Biochemist: The target is a SpoIIAA-like protein from Cytophagales, possibly a single domain of it: MKKEFKRPNGKEIYVTITFEKANDLVYVDWNGFLTVDQVKAGSEELLKIIKEVKCNKVLVDNRKVSGPWQAANEWYQTDWNPRAAKEGLSDMAVIMSDNIFTQLSLQGFTKATKGAYTVAIFNSEPDARKWLKEQVAVAK

The starting minibinder is: PSPEELRFAEKVARDLVESIQYKGENAVEPAHLAYGLVRAEGLVDEFFAFVRAMDPEAKEIALKILSQ

Modelled complex:
């Protein structure tokens, strides 16, 4: 399963979400300058896919992301993270952006997510994927 | 400044210029974040030199935001 979500202009994809059945993970490929609204909308679509495929592992790719989205972190903490944990999300690996504002947003996300599920940050895709493979799923 | 410090100031400048190109005068948070980062490292002059070199209009917008 692979789903693409477009910006309001109808031309540019801001997030692609793929269930990698062979790797037992959901891959989230964010693209471009992200706003808080896009981060929230894409995260809602991610949660729908987590529910549908019953997958506990997520790989988030921020390498092509720019812009700040830290204003979403309170929403993640109080709304999205509890819902995702309830649906069985246990482990999220994030591949870092080179953009300083995105890096600051991710730091805030990690703090906001403590206690909901495990988040680990990587500067390479192979390391992130290896870490996810090594995580042991806990029955909800 | 050291080569590493110059790379940092240039990176912060590039990222701010991008935010201003997307948001214009609405790039309030990025402008304050960028300024705070370079001020803490003593790189304000280098930062603004990079911003101006990349996009002189973005420098004017950044200064306008920061003056408010």
């Amino acid at each position: 399963m692979k789903k693409e979500f477009k910006r309001p202009n109808g031309k540019e994809i801001y997030v692609t979400i793929t269930f990698e059945k062979a790797n037992d993970l959901v891959y989230v490929d964010w693209n471009g300058f992200l706003t808080v609204d896009q981060v929230k909308a894409g995260s809602e679509e991610l949660l729908k896919i987590i529910k549908e495929v019953k997958c506990n592992k997520v790989l988030v790719d921020n390498r092509k992301v720019s812009g700040p989205w830290q204003a979403a972190n309170e929403w993640y903490q109080t709304d999205w993270n509890p819902r995702a944990a309830k649906e069985g999300l246990s482990d999220m690996a994030v591949i870092m952006s080179d953009n300083i504002f995105t890096q600051l947003s991710l730091q805030g996300f990690t703090k906001a997510t403590k206690g909901a599920y495990t988040v680990a940050i990587f500067n390479s895709e192979p390391d992130a994927r290896k870490w996810l493979k090594e995580q042991v799923a806990v029955a909800k | 400044p050291s080569p590493e410090e110059l790379r940092f100031a240039e990176k912060v400048a590039r990222d701010l210029v991008e935010s201003i190109q997307y948001k214009g005068e609405n790039a309030v948070e990025p402008a304050h974040l960028a300024y705070g980062l370079v001020r803490a490292e003593g790189l304000v002059d280098e930062f603004f030199a990079f911003v101006r070199a990349m996009d002189p209009e973005a420098k004017e917008i950044a200064l306008k935001i920061l003056s408010q």

Structural biologist: All the structures and binding changes here are computed, with none measured in the lab.

Biochemist: The binder's Glu18, in helix 1, hydrogen-bonds to the target's Ser66. If the starting design takes the swap Glu18 to Met, which way would binding move?

Structural biologist: Upward, by the prediction, so this design becomes the incumbent. Met18 lies against the target's Phe33, while the binder's Ser19 and Lys23 ease off that ring. A flexible, nonpolar side chain plausibly suits the aromatic surface enough to repay the lost hydrogen bond here.

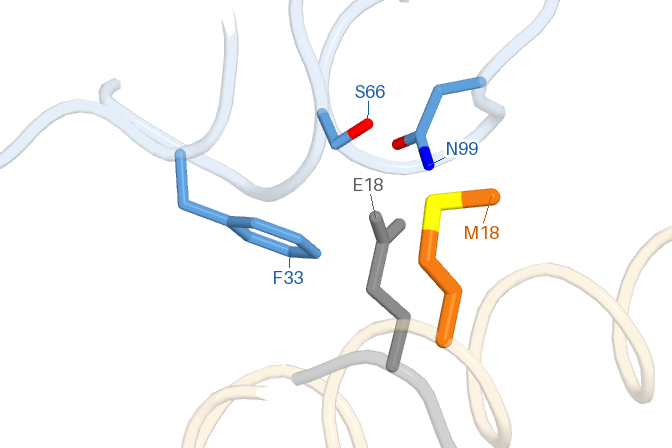
Glu18 to Met near the target's Phe33, Ser66 and Asn99, with the old side chain gray, the new one orange and target residues blue. Here and below, any dashes link polar atoms that lie close in one sampled model; the discussion ignores those that don't recur across predictions.

Biochemist: In binder helix 2, Glu29 rests on the target's Pro68 and hydrogen-bonds to its Gln70. Is Glu29 to Arg predicted to strengthen or weaken binding?

Structural biologist: To weaken it sharply, and the incumbent stays. The complex no longer has a reliable modelled arrangement, so I can't describe new contacts. A longer side chain of opposite charge may fit poorly beside that target loop.

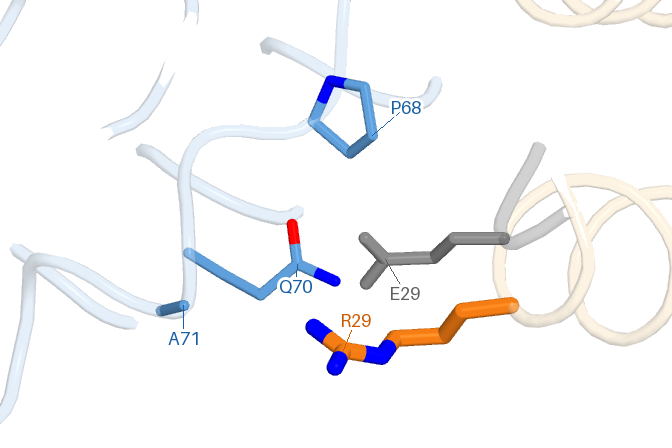
Glu29 to Arg, with the target's Pro68, Gln70 and Ala71.

Biochemist: Arg39, also in binder helix 2, makes no consistent contact with the target. Does Arg39 to Lys weaken or strengthen the association?

Structural biologist: It strengthens it in the prediction, and Lys39 joins Met18 in the incumbent. Lysine keeps the positive charge and has no lasting target contact either, so the contacts don't explain the gain.

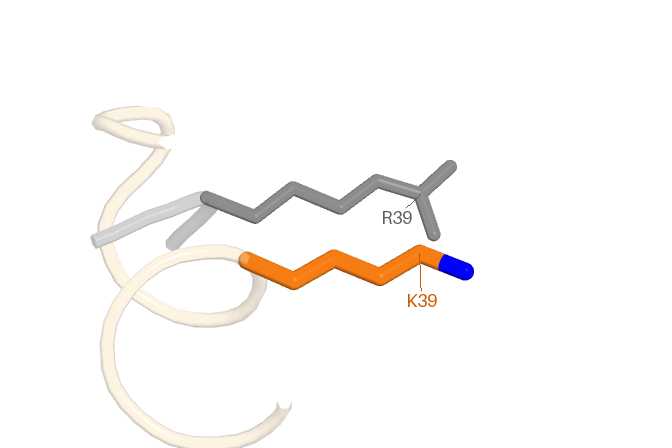
Arg39 to Lys, with no target residue near enough to draw.

Biochemist: The binder's Met18 sits on the target's Phe33. With Lys39 in place, would changing Met18 back to Glu hurt how the binder sticks?

Structural biologist: Yes, it's predicted to hurt badly, so Met18 stays. Glu18 only grazes the target's Ser66 and Asn99. The binder's Lys11 gains a salt bridge to the target's Asp98, and the binder's Ser19 and Lys23 return to Phe33, but its Glu29 loses the bond to the target's Gln70. Glutamate seems to give up methionine's packing without finding a firm partner in this design.

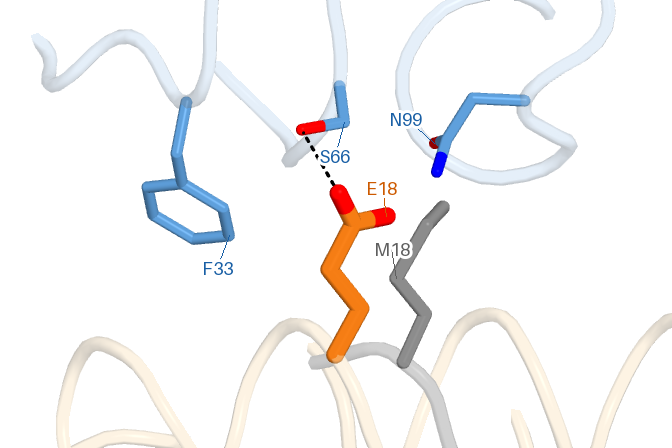
Met18 to Glu, with the target's Phe33, Ser66 and Asn99.

Biochemist: Pro30, in binder helix 2, nestles against the target's Pro68 and Phe101. Suppose the incumbent acquires Pro30 to Glu. Where does binding go?

Structural biologist: Far upward, the prediction says, and Glu30 is carried forward. It touches the same two target residues, while the binder's Glu29 loses its hydrogen bond to the target's Gln70. Glutamate's methylene groups may supply the packing while its charged tip stays near water. Replacing proline also restores a backbone NH, which could help the helix, but the contacts alone don't account for so large a gain.

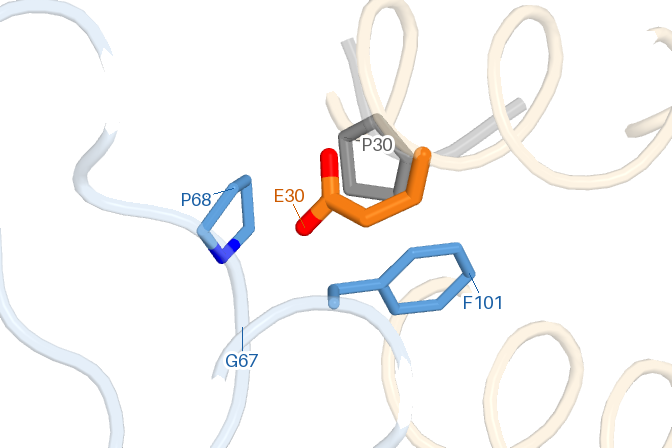
Pro30 to Glu, with the target's Gly67, Pro68 and Phe101.

Biochemist: One turn along, the binder's Ala34 touches the target's Phe101. Should we expect Ala34 to Gly to strengthen or weaken binding?

Structural biologist: To weaken it greatly, so Ala34 stays. No dependable binding mode emerges. Glycine removes the methyl group that meets the ring and also tends to destabilize helices, and either effect could be responsible.

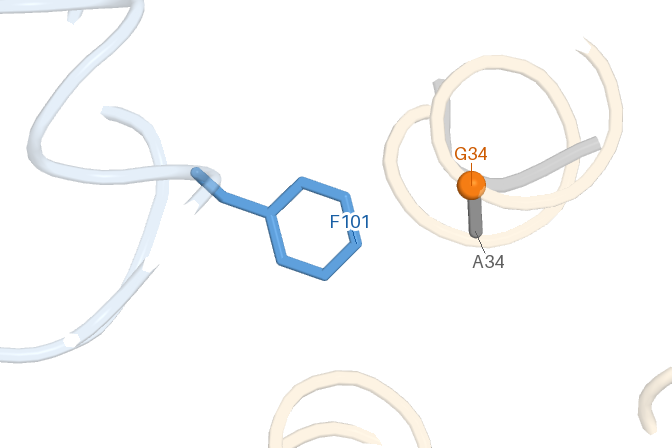
Ala34 to Gly, with the target's Phe101.

Biochemist: The binder's Glu29 now just leans on the target's Pro68. Does Glu29 to Asn loosen or tighten the association?

Structural biologist: It's predicted to loosen it, and the incumbent keeps Glu29. The shorter, neutral asparagine hardly reaches Pro68. Taken with the arginine design, this suggests that glutamate's length, its negative charge or both suit the spot.

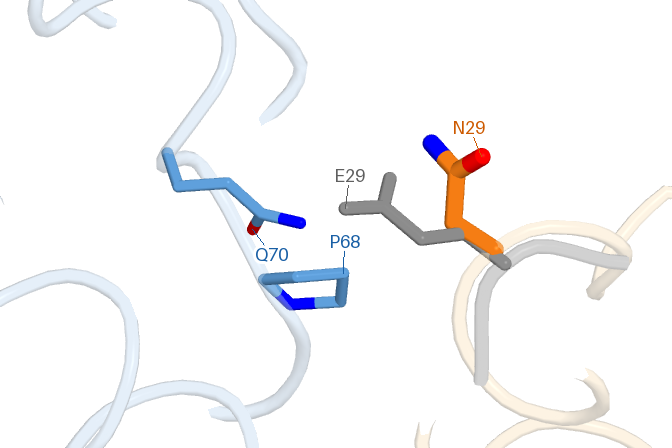
Glu29 to Asn, with the target's Pro68 and Gln70.

Biochemist: Leu37, in binder helix 2, only brushes the target's Ile100 and Leu104. Would Leu37 to Phe harm binding?

Structural biologist: Yes, severely in the prediction, so Leu37 remains. The new ring does press against the target's Ile100 and Phe101, and the binder's Glu29 regains its bond to the target's Gln70. However, the binder's Lys11 comes off Ile100. My inference is that the rigid ring crowds a patch that already fits closely.

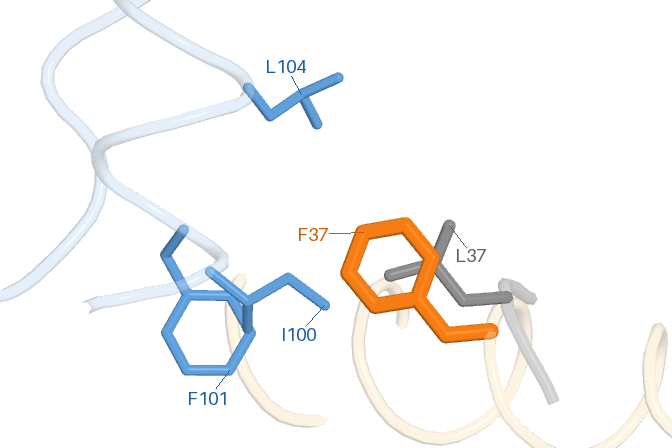
Leu37 to Phe, with the target's Ile100, Phe101 and Leu104.

Biochemist: The binder's Glu30 lies against the target's Pro68 and Phe101. If the incumbent takes Glu30 to Met, in which direction would binding shift?

Structural biologist: Steeply downward, most likely, and Glu30 is kept. The modelled placement of the binder becomes uncertain. Methionine has similar reach and might seem a natural partner for two nonpolar rings, so the result hints that glutamate's carboxylate matters.

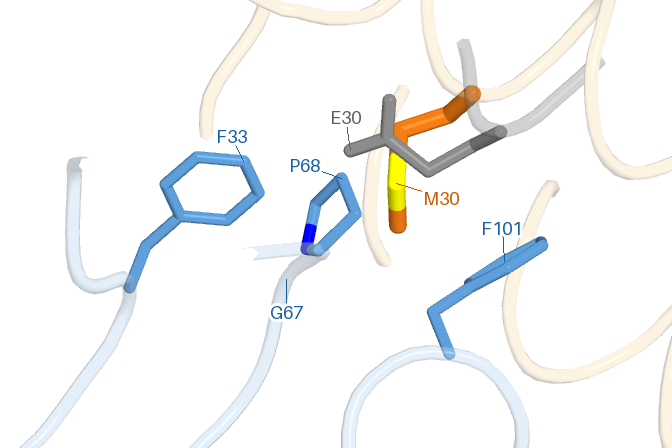
Glu30 to Met, with the target's Phe33, Gly67, Pro68 and Phe101.

Biochemist: Asp15, in binder helix 1, fits against the target's Asn99, Ile100 and Phe101 and hydrogen-bonds to the backbone of Ile100. Is Asp15 to Gln predicted to make binding stronger or weaker?

Structural biologist: Much weaker, with no trustworthy pose, so the incumbent is unchanged. Ile100 begins a target helix, where exposed backbone NH groups and the helix dipole generally favor a short, negative side chain. Glutamine is longer and neutral, and probably can't cap the helix that way.

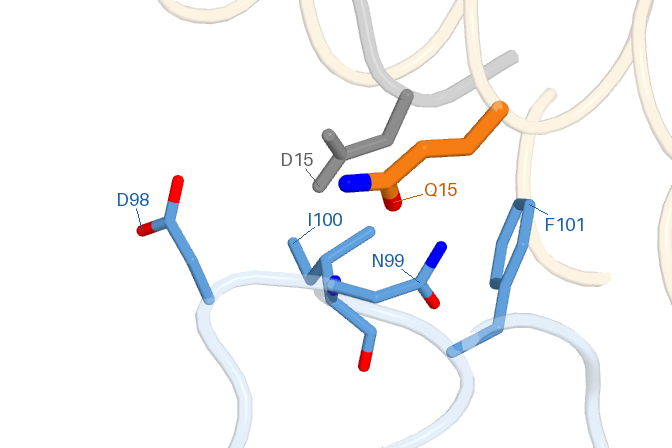
Asp15 to Gln, with the target's Asp98, Asn99, Ile100 and Phe101.

Biochemist: Histidine can also form hydrogen bonds. In that same position by the target's Ile100 backbone, does the binder's Asp15 to His weaken or strengthen the association?

Structural biologist: It weakens it markedly in the prediction, and Asp15 stays. The binder finds no convincing placement. The ring is bulkier and lacks the negative charge, so it presumably can't reproduce aspartate's close approach to the backbone.

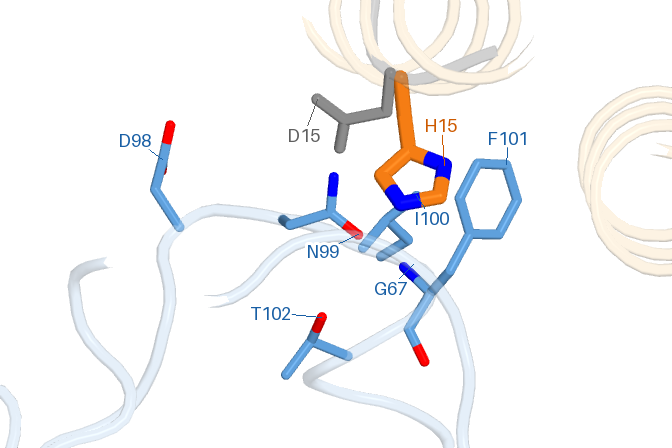
Asp15 to His, laid onto the earlier design's pose, with the target's Gly67 and Asp98 through Thr102.

Biochemist: Lys23, in binder helix 1, skims the target's Phe33. Would Lys23 to Arg hurt the binder's hold?

Structural biologist: No, there's likely no real effect, and the incumbent keeps lysine. Arg23 makes no persistent target contact. The position seems peripheral enough for either long, positive side chain.

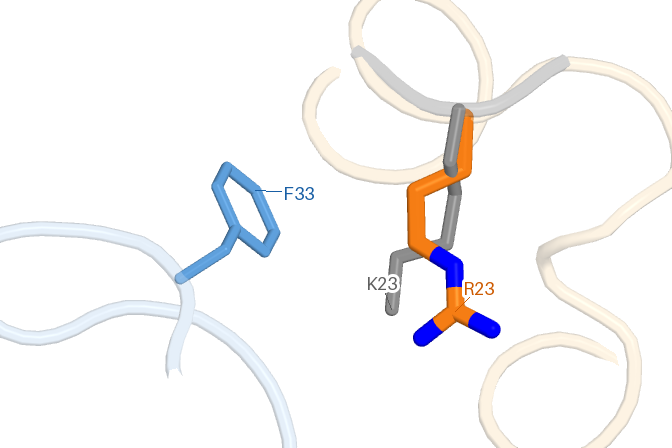
Lys23 to Arg, with the target's Phe33.

Biochemist: Return to the binder's Glu30, against the target's Pro68 and Phe101. With Glu30 to Leu, which way would binding move?

Structural biologist: A long way down, according to the prediction, so Glu30 stays. The docking can't be trusted enough to read contacts from it. Leucine is branched and uncharged, and as with methionine, being hydrophobic doesn't appear to be enough here.

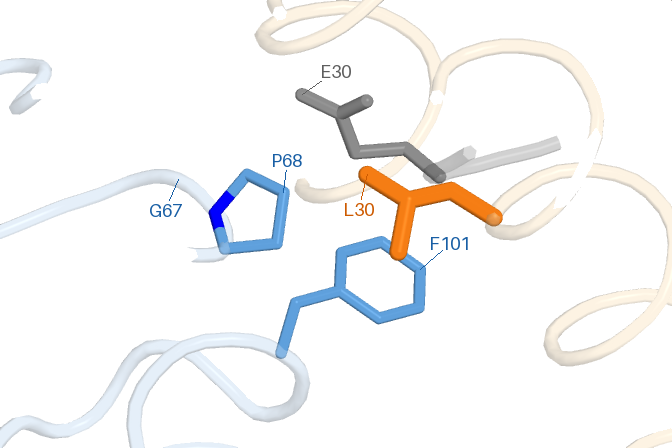
Glu30 to Leu, with the target's Gly67, Pro68 and Phe101.

Biochemist: The binder's Glu30 to Asp keeps the charge beside those same two target rings. Is it expected to strengthen or weaken binding?

Structural biologist: To weaken it heavily, leaving the incumbent as it is. Again there's no well-defined complex. Aspartate is one methylene shorter and less comfortable in a helix. The series suggests that this position needs glutamate's reach and charge together.

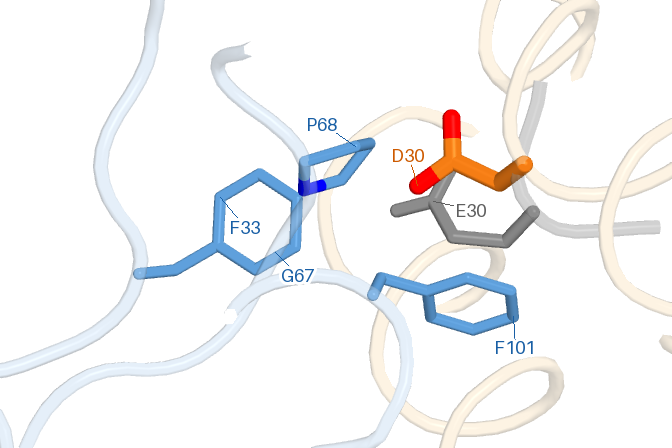
Glu30 to Asp, with the target's Phe33, Gly67, Pro68 and Phe101.

Biochemist: Arg14, in binder helix 1, forms a salt bridge with the target's Asp98. Does Arg14 to Lys weaken or strengthen the association?

Structural biologist: Neither, as predicted binding stays about level, and Arg14 is retained. Lys14 has no stable contact with the target, so that bridge appears dispensable. Perhaps it's enough that the binder's Lys11 also pairs with Asp98.

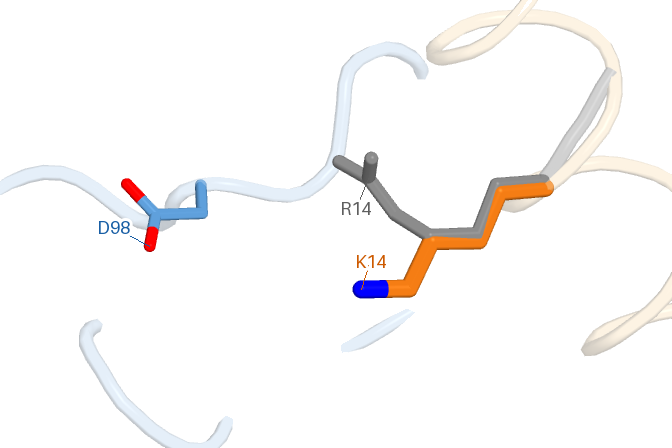
Arg14 to Lys, with the target's Asp98.

Biochemist: The binder's Met18 still rests on the target's Phe33. Now that the incumbent carries Glu30, would Met18 to Glu hurt?

Structural biologist: No, the prediction shows little change, and Met18 stays. This time Glu18 lies on Phe33 and hydrogen-bonds to the target's Ser66 and Asn99, which may make up for losing methionine. The same swap carries a heavy predicted cost with Pro30 in the binder, so its effect depends on the rest of the design.

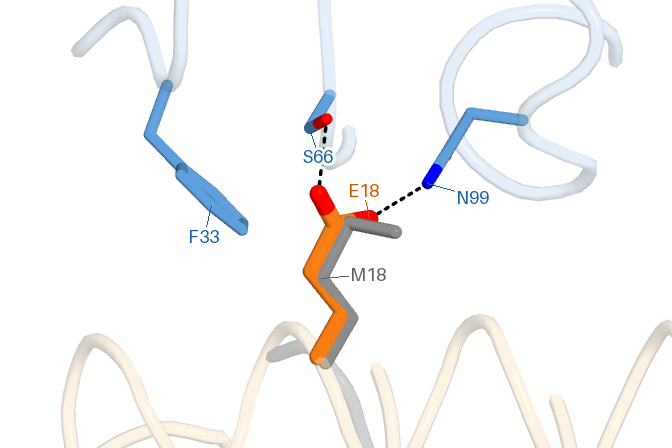
Met18 to Glu in the Glu30 design, with the target's Phe33, Ser66 and Asn99.

Biochemist: Tyr22, in binder helix 1, also meets the target's Phe33. If the incumbent acquires Tyr22 to Leu, where does binding head?

Structural biologist: Sharply downward, most likely, so Tyr22 remains. Leu22 still touches Phe33, and other contacts appear: the binder's Glu29 bonds to the target's Gln70, its Leu33 meets the target's Pro68, and its Leu37 meets the target's Leu104. Those gains don't explain a drop. Possibly a broad aromatic ring seats the binder on Phe33 in a way leucine can't.

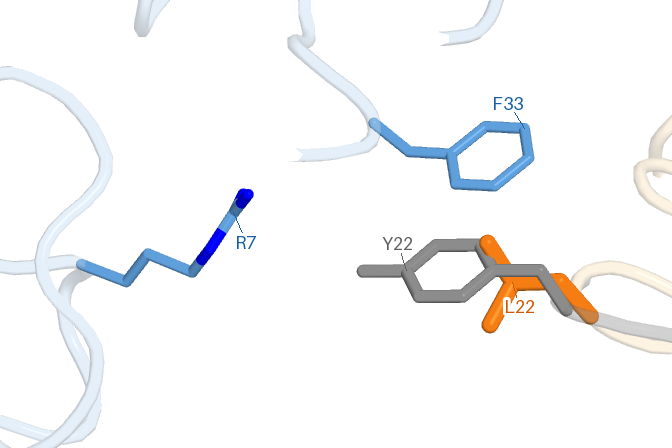
Tyr22 to Leu, with the target's Arg7 and Phe33.

Biochemist: Ser19, in binder helix 1, has only glancing contact with the target's Phe33 and Phe101. Is Ser19 to Ala predicted to strengthen or weaken binding?

Structural biologist: To weaken it, and the incumbent keeps serine. Ala19 settles onto Phe33, and the binder's Glu29 recovers its bond to the target's Gln70. The serine hydroxyl may have some structural role, but the contacts leave the loss unexplained.

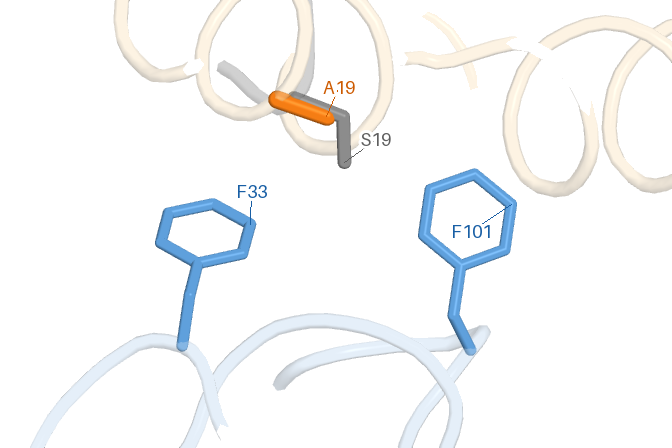
Ser19 to Ala, with the target's Phe33 and Phe101.

Biochemist: The binder's Asp15 lies against the target's Asn99, Ile100 and Phe101, with its bond to the Ile100 backbone. Does Asp15 to Leu weaken or strengthen the association?

Structural biologist: It's predicted to weaken it drastically, so Asp15 stays. No credible pose remains. Leucine could suit the nonpolar neighbors, but its side chain can't accept a hydrogen bond. Like glutamine and histidine, it points to a need for a compact carboxylate.

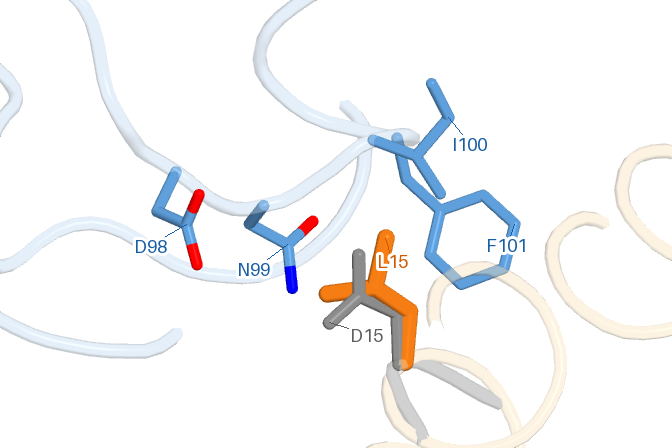
Asp15 to Leu, laid onto the earlier design's pose, with the target's Asp98, Asn99, Ile100 and Phe101.

Biochemist: Which design comes out best overall?

Structural biologist: The one carrying Glu18 to Met, Arg39 to Lys and Pro30 to Glu. Its interface is modelled with confidence, and its predicted binding is far better than the starting design's.

Its sequence is: PSPEELRFAEKVARDLVMSIQYKGENAVEEAHLAYGLVKAEGLVDEFFAFVRAMDPEAKEIALKILSQ

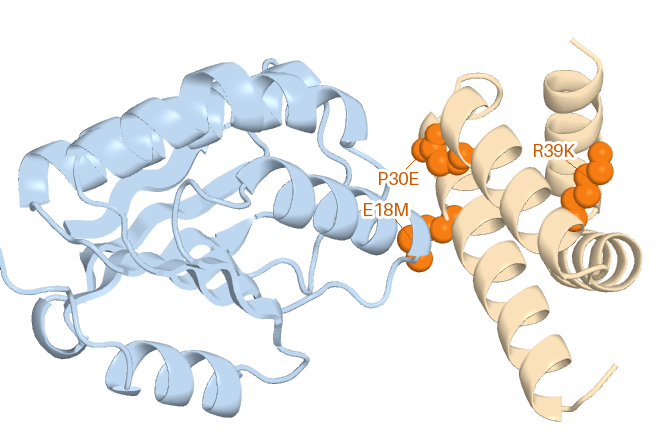
The whole final complex, with the target pale blue, the binder pale orange and the side chains that differ from the start as orange spheres.

Biochemist: So what does this target want from a binder?

Structural biologist: From binder helix 1, the predictions favor a short acid, Asp15, at the backbone of the target's Ile100, and an aromatic Tyr22 on the target's Phe33. Met18 also covers Phe33, though glutamate does about as well once Glu30 is present. Lys11 and Arg14 pair with the target's Asp98, but the Arg14 bridge seems optional.

From binder helix 2, they favor Glu29 and Glu30 against the target's Pro68, with Glu30, Leu33 and the small Ala34 gathered around the target's Phe101. They also prefer Ser19 to alanine and Lys39 to arginine in the binder, for reasons the contacts don't reveal.

They argue against longer, bulkier or nonpolar replacements for the binder's Asp15, shortening either helix 2 glutamate, arginine at 29, and methionine or leucine at 30. They also disfavor leucine at 22, glycine at 34 and phenylalanine at 37. Extra contacts are a poor guide here, since several designs gain them and still lose predicted binding.